The target was a bacterial DUF4440 domain-containing protein: MKYLLTIVMLSCLHVAVAQTKDEAAVGRAVESLRKAMIAADKAELSRLTAEKLSYGHSSGKVEDKAAFIQSLVSGQSDFVTIDLTDQTIAVTGGTAIVRHTLSAKSNDGGKPGTVHLHIMLAWSKEGGQWKLAGRQAVKIPQQ

The starting binder was an antibody Fv, numbered here sequentially along each chain: VH: QVQLQHSGGGLEQPGGSLRISCAASGFTVREHWMSWVRQAPGKGLQWVSTIHKGEGGTHYADSVRGRFTVSRDTSKNMVYLQMNSLRVEDTALYYCVKNFASPDFWGQGTLVTVSS VL: DIQMTQSPATLSVSPGETVTLSCRASQSISEYLAWYRHKAGQAPMILVSGASTRASGAPARFSGSGYGTEFTLTITSLQSEDFAVYYCLQYNNIRRTFGQGTKVEVK

This is the structural model for those sequences.
């Protein structure tokens, strides 16, 4: 009985530590993505995204991985700053759901603007690395 | 203090090549849209090319596409325009422009003359 | 490419007058229109962006208006430095195009 309780408690501790490690890793991947989008860094954008990425805009437009990367690299999409607030991370196995509010200064096609969105990110763990599998943005209702 | 210092202008023959340069200070060129705009003698302003920040996606006016290449050297904080297969109509004062229209800063220009 | 047409080509006026310059786009550019003043021997100076927003450092006598395809720049009480060439620029897309220019000269 004492050894069974010790094994159960050690197993629960290992699970809790693994979830905390995965949450921290997803948080770092989100921050890397934020920086790569601002920098229009093709190599980092490619490293952080799954091959079958589905990237949804608040307009309803959906881009695959190649279109998403090309839009940023060409400057058709251009983030000058990105501020992420109210972030939550929920990890279940090899999947993570991240939600946050995005506030940004944009310069799409050289046209200055501002963006305020609610974002959902879906991350998938592939070969020990967290890769963005899906993203959907919605406009924040104006009060 | 933002500054854009031009160099590399001069006289060339039709069919020749020339590289013009723009040295930036007070900001990092990799973090901004950088553009070239020209004015031929007695003519108006014409956009020539743009390089986007980061990996540097490039864009060109049709009149120069395939002949001109915009690039930069981030270690030297410089922007270049490589002009190949030069034509007489490429004769102009060439301006280097930071950001362009969203607030912008213009260099003083460098003269390129193409004549036989 | 989007064609930008300015009128008039030349405007002969006296100092202190109020003038209006016109710019027409071949297709809608929304508000993505800038105005520049270009004096010989100097780099162009932005006066207005977003069709109606006066640029930082531009004198208060400059005002812009318009949306879509029709745009105007108004210069109240012309000063000696305003005798120059004026350009409109569309920046609705990355492939920017200028108008042909309006020369404002002393009568």
């Amino acid at each position: 009985m004492k050894y069974l309780l010790t094994i159960v408690m050690l197993s629960c501790l290992h699970v809790a530590v693994a979830q905390t490690k995965d949450e921290a890793a997803v948080g770092r991947a989100v921050e890397s993505l934020r920086k790569a989008m601002i920098a229009a860094d093709k190599a980092e954008l490619s490293r952080l995204t799954a091959e079958k990425l589905s990237y949804g805009h608040s307009s309803g437009k959906v881009e695959d991985k190649a279109a998403f990367i090309q839009s940023l690299v060409s400057g058709q999409s251009d983030f000058v700053t990105i501020d992420l607030t109210d972030q939550t991370i929920a990890v279940t196995g090899g999947t993570a759901i991240v939600r946050h509010t995005l506030s940004a200064k944009s310069n799409d096609g050289g046209k200055p603007g501002t963006v305020h969105l609610h974002i959902m990110l879906a991350w998938s763990k592939e070969g020990g690395q967290w890769k963005l599998a899906g993203r959907q943005a919605v406009k924040i209702p104006q009060q | 203090q933002v500054q854009l210092q031009h160099s590399g202008g001069g006289l060339e023959q039709p069919g020749g090549s020339l590289r013009i340069s723009c040295a930036a200070s007070g900001f990092t060129v990799r973090e901004h849209w950088m553009s070239w705009v020209r004015q031929a003698p007695g003519k108006g302003l014409q956009w020539v090319s743009t390089i986007h920040k980061g990996e540097g996606g490039t864009h060109y006016a049709d009149s120069v596409r395939g002949r001109f290449t915009v690039s930069r050297d981030t270690s030297k904080n410089m922007v270049y325009l490589q002009m190949n297969s030069l034509r007489v109509e490429d004769t102009a004062l060439y301006y280097c422009v930071k950001n362009f229209a969203s607030p912008d800063f213009w260099g003083q220009g460098t003269l390129v003359t193409v004549s036989s | 490419d989007i064609q930008m047409t300015q009128s008039p080509a030349t405007l002969s006026v006296s100092p202190g007058e109020t003038v209006t310059l016109s710019c027409r786009a071949s297709q809608s550019i929304s508000e993505y229109l800038a105005w520049y003043r270009h004096k010989a021997g100097q780099a162009p100076m932005i006066l207005v962006s977003g069709a109606s927003t006066r640029a930082s450092g531009a004198p208060a006598r400059f005002s812009g208006s318009g949306y879509g395809t029709e745009f105007t720049l108004t210069i109240t009480s012309l000063q000696s430095e305003d005798f120059a060439v004026y350009y409109c620029l569309q920046y609705n897309n990355i492939r920017r195009t200028f108008g042909q220019g309006t020369k404002v000269e002393v009568k």

The site on the target comprised helical residues I38, A39, V73 and S74, strand residue V80, and loop residues A40, G75, Q76, D78, F79, N107 and G109 to P112. At the start, the heavy chain mainly covered the region around target V73 and D78, while the light chain mainly met the glycine-rich loop bearing target K111.

All structures and effects on binding here were a prediction model's presumably reasonable guesses, not measurements. Each mutant was built on, and compared with, the best design so far, called the parent sequence.

## Mutant 1: tryptophan and asparagine

The first mutant was heavy-chain W33Y + light-chain N92T. W33, in CDR-H1, had rested against target G75 and G109 and hydrogen-bonded to target D78. N92, in CDR-L3, had made a backbone hydrogen bond to target K111.

Per the predictions, the pair appeared to compromise binding severely, and the parent sequence stayed. The model could not place the mutant reliably. Glycines expose backbone on which a broad indole can lie, so tyrosine may have covered too little, although the threonine could also have been responsible.

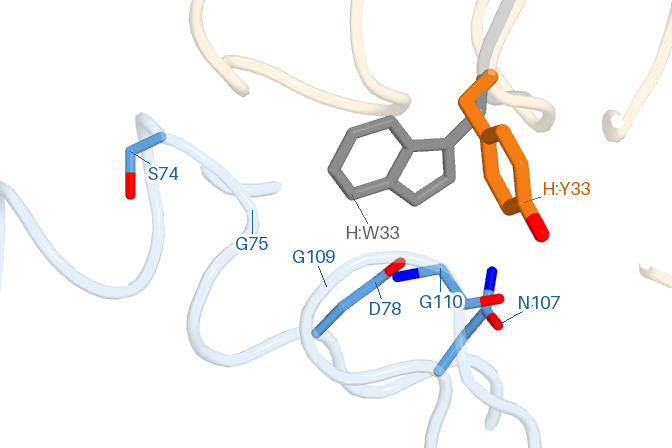
Heavy-chain W33Y overlaid on the parent's pose near target G75, D78 and G109, with the old side chain gray, the new one orange and target residues blue. These views use one predicted model apiece and draw its polar contacts as dashes; the discussion ignores those that don't recur across predictions.

## Mutant 2: glycines in CDR-H2

Next came heavy-chain G54A + G56F. G54 had only grazed target A39 and A40, and G56 had made no consistent contact.

From what the model said, these mutations likely enhanced binding, and both entered the parent sequence. A54 packed against target V73, while F56 found no stable partner. Heavy-chain H52 gained a hydrogen bond to the target V73 backbone but stopped packing on target D78, and heavy-chain E55 no longer lay against target D41. A small hydrophobic contact and relief of repulsion between those two acids could each have helped.

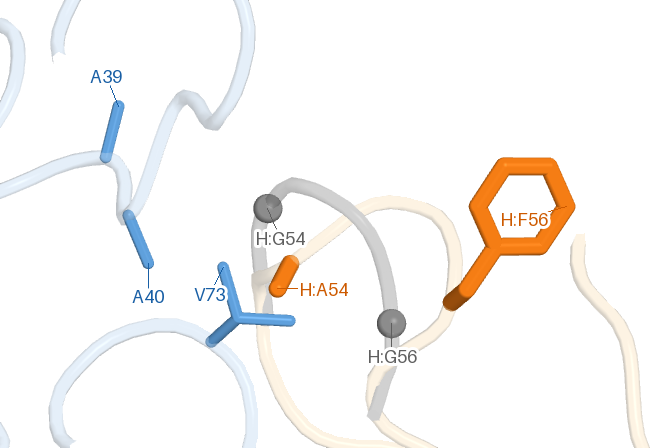
Heavy-chain G54A + G56F with target A39, A40 and V73.

## Mutant 3: three light-chain aromatics

This mutant carried light-chain Y32W + N92F + R96F. Y32, in CDR-L1, had packed against target K111, N92 had bonded to that lysine through the backbone, and R96 had hydrogen-bonded to the backbone of target G109 and G110.

The variant's affinity was estimated to be far lower than that of the parent sequence, which was kept. No trustworthy pose emerged. Three bulky replacements may have crowded the target loop, but their effects could not be separated.

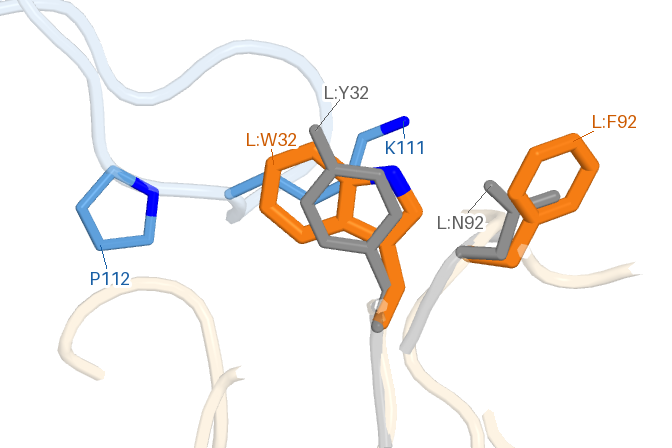
Light-chain Y32W + N92F overlaid on the parent's pose beside target K111 and P112.

## Mutant 4: valine and proline

Heavy-chain A54V + light-chain R96P altered the alanine touching target V73 and the arginine bonded to target G109 and G110.

In comparison to the parent sequence, this binder showed a large loss of predicted affinity and was dropped. Its position on the target was uncertain. Branched valine may have been too wide for the alanine's space, while proline cannot donate hydrogen bonds and could have distorted CDR-L3.

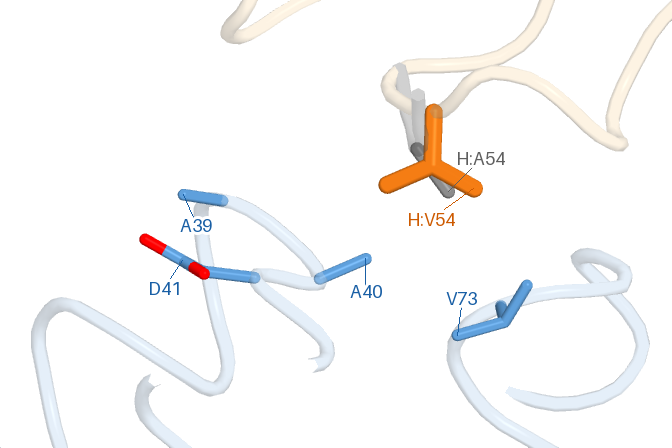
Heavy-chain A54V with target A39, A40, D41 and V73.

## Mutant 5: two light-chain packing residues

In light-chain Y32A + I94L, the original tyrosine had leaned on target K111, and the isoleucine on target Q76 and G109.

In summary, the pair was a major predicted setback, and neither mutation was retained. The model gave no dependable complex. Alanine removed a ring that could support the lysine's long aliphatic stem, a plausible cost, though leucine's different branching may also have mattered.

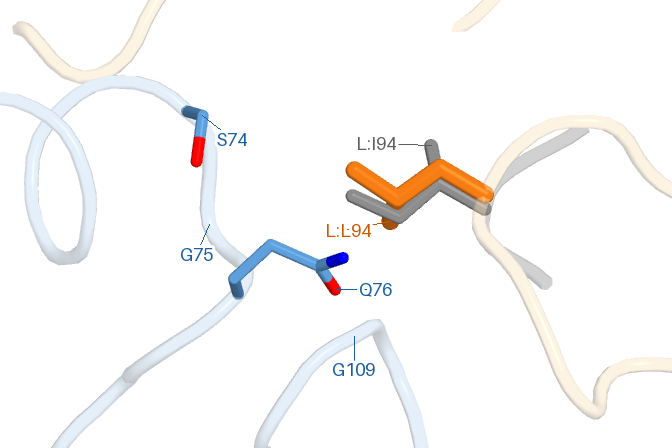
Light-chain I94L overlaid on the parent's pose near target G75, Q76 and G109.

## Mutant 6: CDR-H2 and CDR-L3

Heavy-chain H52T was combined with light-chain N92E + R96Y. H52 had hydrogen-bonded to the backbone of target L72 and V73 and packed on target G75. N92 and R96 had held their bonds to the target's G109–K111 stretch.

Per the predictions, the combination appeared to boost binding, and all three mutations were carried forward. E92 kept the backbone bond and added a salt bridge to target K111. T52 retained only the bond to target V73, Y96 merely brushed target G109 and G110, and light-chain I94 lost contact with target Q76. The new charge pair was the most evident explanation, though it was not tested alone. The arginine's bonds were apparently dispensable in this setting.

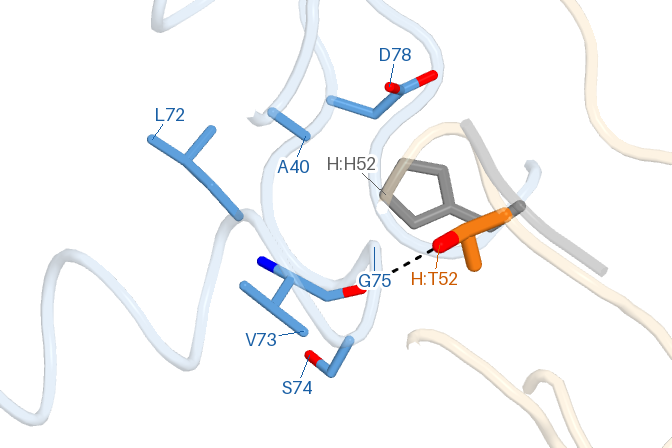
Heavy-chain H52T with target L72, V73, G75 and D78.

## Mutant 7: lysine and histidine in CDR-H2

The mutations were heavy-chain K53W + H59S. K53 had formed a salt bridge with target D78 and hydrogen bonds to the backbone of target I38 and F79. H59 had packed on target S74 and bonded to its backbone.

From what the model said, the pair likely diminished binding greatly, so the parent sequence stood. No convincing pose was found. An acid flanked by backbone carbonyls suits a cationic donor, which tryptophan is not, and serine was probably too short to replace the histidine.

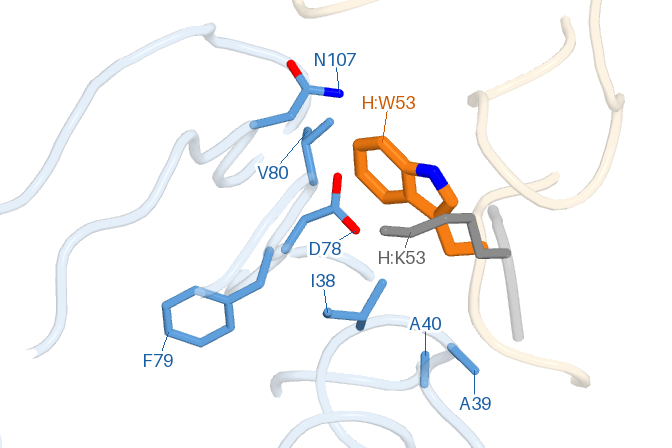
Heavy-chain K53W overlaid on the parent's pose near target I38, D78 and F79.

## Mutant 8: leucine and tyrosine

Heavy-chain A54L + S102Y replaced two small residues. A54 had touched target V73, and S102, in CDR-H3, had packed on target P112 and hydrogen-bonded to the target G110 backbone.

This variant's affinity was estimated to be well below that of the parent sequence, and it was discarded. The model could not settle on a binding mode. Either larger side chain could have clashed. Together with the valine mutant, this suggested limited room at heavy-chain 54.

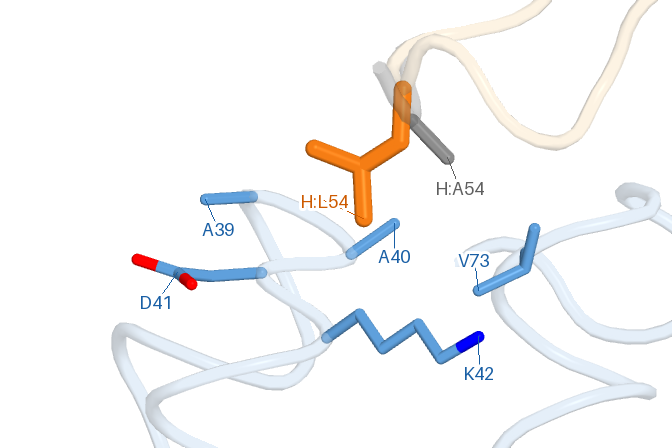
Heavy-chain A54L overlaid on the parent's pose near target A39, A40 and V73.

## Mutant 9: two amides

Heavy-chain S102N + light-chain Y32Q changed the serine against target G110 and P112 and the tyrosine against target K111.

Relative to the parent sequence, the binder showed a steep drop in computed affinity, and both mutations were set aside. There was no reliable pose to inspect. Amides can hydrogen-bond, but asparagine may not have fitted where the compact serine sat, and glutamine offered the lysine no aromatic face.

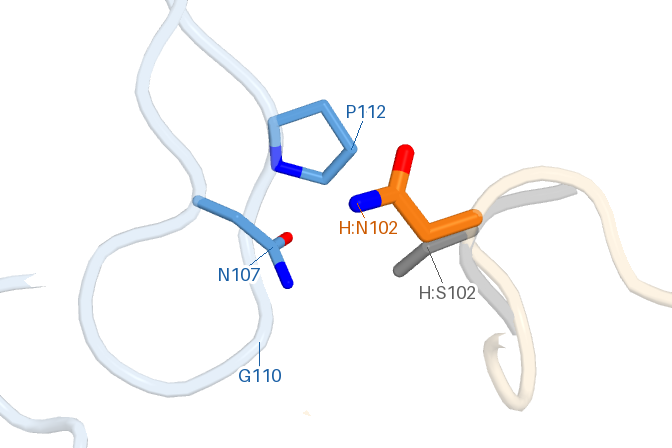
Heavy-chain S102N overlaid on the parent's pose with target N107, G110 and P112.

## Mutant 10: two arginines

Heavy-chain K53R was paired with the reversion light-chain Y96R. K53 had engaged target I38, D78 and F79, whereas Y96 had scarcely reached target G109 and G110.

The pair amounted to a predicted improvement and became part of the parent sequence. R53 preserved the lysine's salt bridge and backbone bonds, and R96 restored the bonds to both target glycines. Heavy-chain W33 lost its packing on target D78, and heavy-chain T52 its bond to target V73. Arginine's several donors suit clustered carbonyls, so either mutation might have contributed.

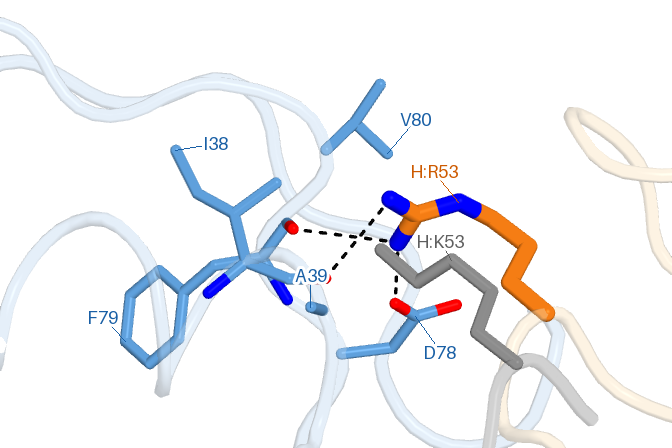
Heavy-chain K53R with target I38, D78 and F79.

## Mutant 11: rings near target G75

In heavy-chain T52Y + light-chain I94F, the threonine had only skimmed target V73, S74 and G75, and the isoleucine had packed on target G109.

Per the predictions, these mutations appeared to weaken binding sharply, and the parent sequence remained. Yet Y52 packed on target V73, S74, G75 and D78 and hydrogen-bonded to D78, while F94 touched target G75, Q76 and G109. Light-chain R96 lost its bond to target G110. The contacts did not readily explain so large a decline. Two rings converging on target G75 may have strained the fit.

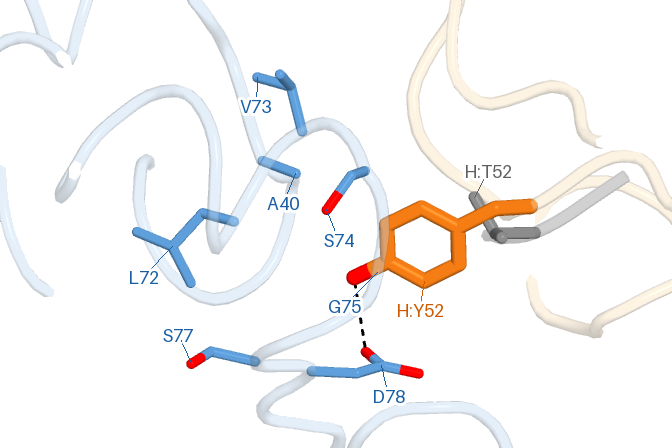
Heavy-chain T52Y with target V73, S74, G75 and D78.

## Mutant 12: three contact positions

Heavy-chain W33Y + R53W was joined by light-chain I94N. W33 had covered target G75, G109 and G110 and bonded to target D78. R53 had engaged that same acid and the backbone of target I38 and F79, and I94 had rested on target G109.

From what the model said, the trio likely reduced binding drastically, and it was not adopted. The complex could not be modelled with confidence. Altering both partners of target D78 was a plausible cause, and asparagine also removed a hydrophobic contact.

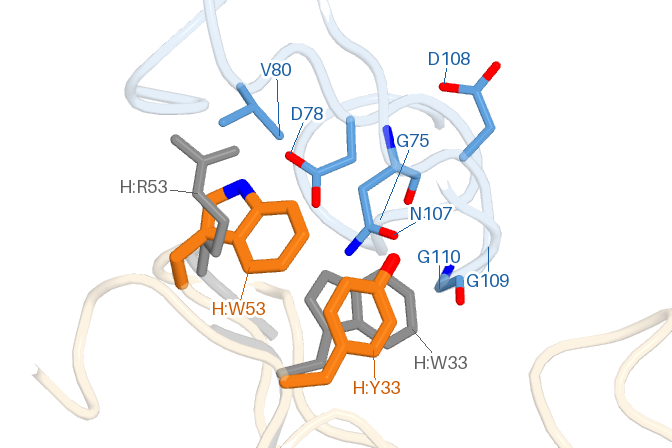
Heavy-chain R53W + W33Y overlaid on the parent's pose near target G75, D78 and G109.

## Mutant 13: smaller side chains in CDR-H2

Heavy-chain T52S + E55G trimmed a threonine in marginal contact with target V73 to G75 and a glutamate that by then had no regular partner.

The variant's affinity was estimated to be higher than that of the parent sequence, and both mutations were kept. S52 remained marginal and G55 made no lasting contact. Elsewhere in the heavy chain, W33 gained a hydrogen bond to the target N107 backbone, R53 packed on target D78 and F56 on target A40, while A54 left target V73. The benefit was probably indirect, with a more flexible loop letting neighbouring residues settle.

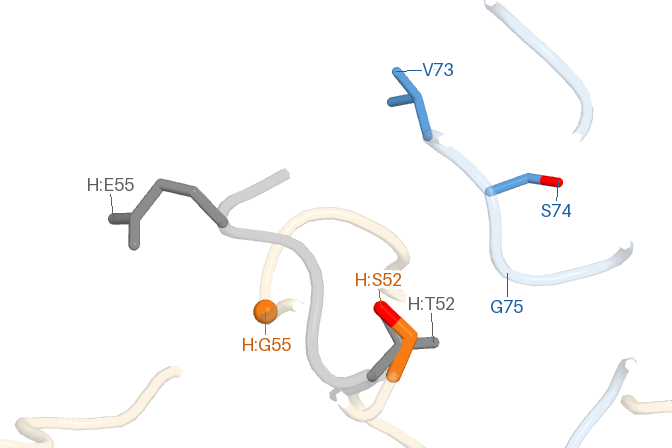
Heavy-chain T52S + E55G with target V73, S74 and G75.

## Mutant 14: glutamine and serine

In heavy-chain G57Q + light-chain Y32S, the glycine had shared a backbone-to-backbone hydrogen bond with target V73, and the tyrosine had packed on target K111.

Compared with the parent sequence, this binder showed a large loss of expected affinity and was rejected. No credible pose resulted. A side chain at heavy-chain 57 may have hindered the close backbone approach. Every mutant replacing light-chain Y32 had now fared badly, though always alongside another mutation.

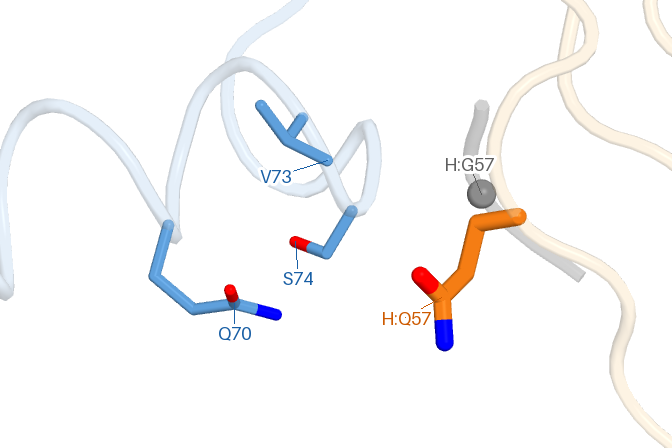
Heavy-chain G57Q with target Q70, V73 and S74.

## What the target wanted

The best design was mutant 13, with a confidently modelled interface and predicted binding far better than the start. It carried heavy-chain H52S + K53R + G54A + E55G + G56F and light-chain N92E.

Its sequence was: VH: QVQLQHSGGGLEQPGGSLRISCAASGFTVREHWMSWVRQAPGKGLQWVSTISRAGFGTHYADSVRGRFTVSRDTSKNMVYLQMNSLRVEDTALYYCVKNFASPDFWGQGTLVTVSS VL: DIQMTQSPATLSVSPGETVTLSCRASQSISEYLAWYRHKAGQAPMILVSGASTRASGAPARFSGSGYGTEFTLTITSLQSEDFAVYYCLQYENIRRTFGQGTKVEVK

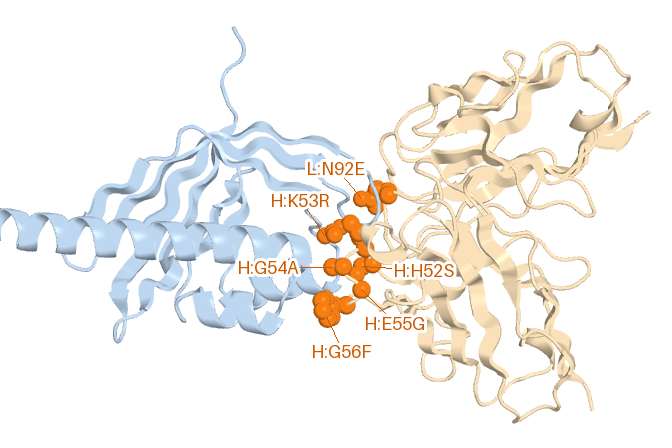
The whole final complex, with the target pale blue, the binder pale orange and side chains that differ from the start as orange spheres.

In the heavy chain, the predictions favored a broad indole at 33 over the target's glycines and a cation at 53 for target D78 and the nearby backbone. They favored small residues at 52, 54 and 55, with F56 reaching target A40. G57, H59 and S102 were retained against target V73, S74 and G110/P112, respectively.

In the light chain, they favored Y32 and Y91 against target K111, an acid at 92 to pair with it, and I94 against target Q76 and G109. Arginine at 96 bonded to the glycine loop's backbone, although tyrosine was tolerated.

The predictions argued against losing the charge at heavy-chain 53, replacing heavy-chain W33 or light-chain Y32, or adding bulk at heavy-chain 52, 54, 57 or 102, even where it made more contacts. Because mutations always came in groups, each of these preferences remained an inference.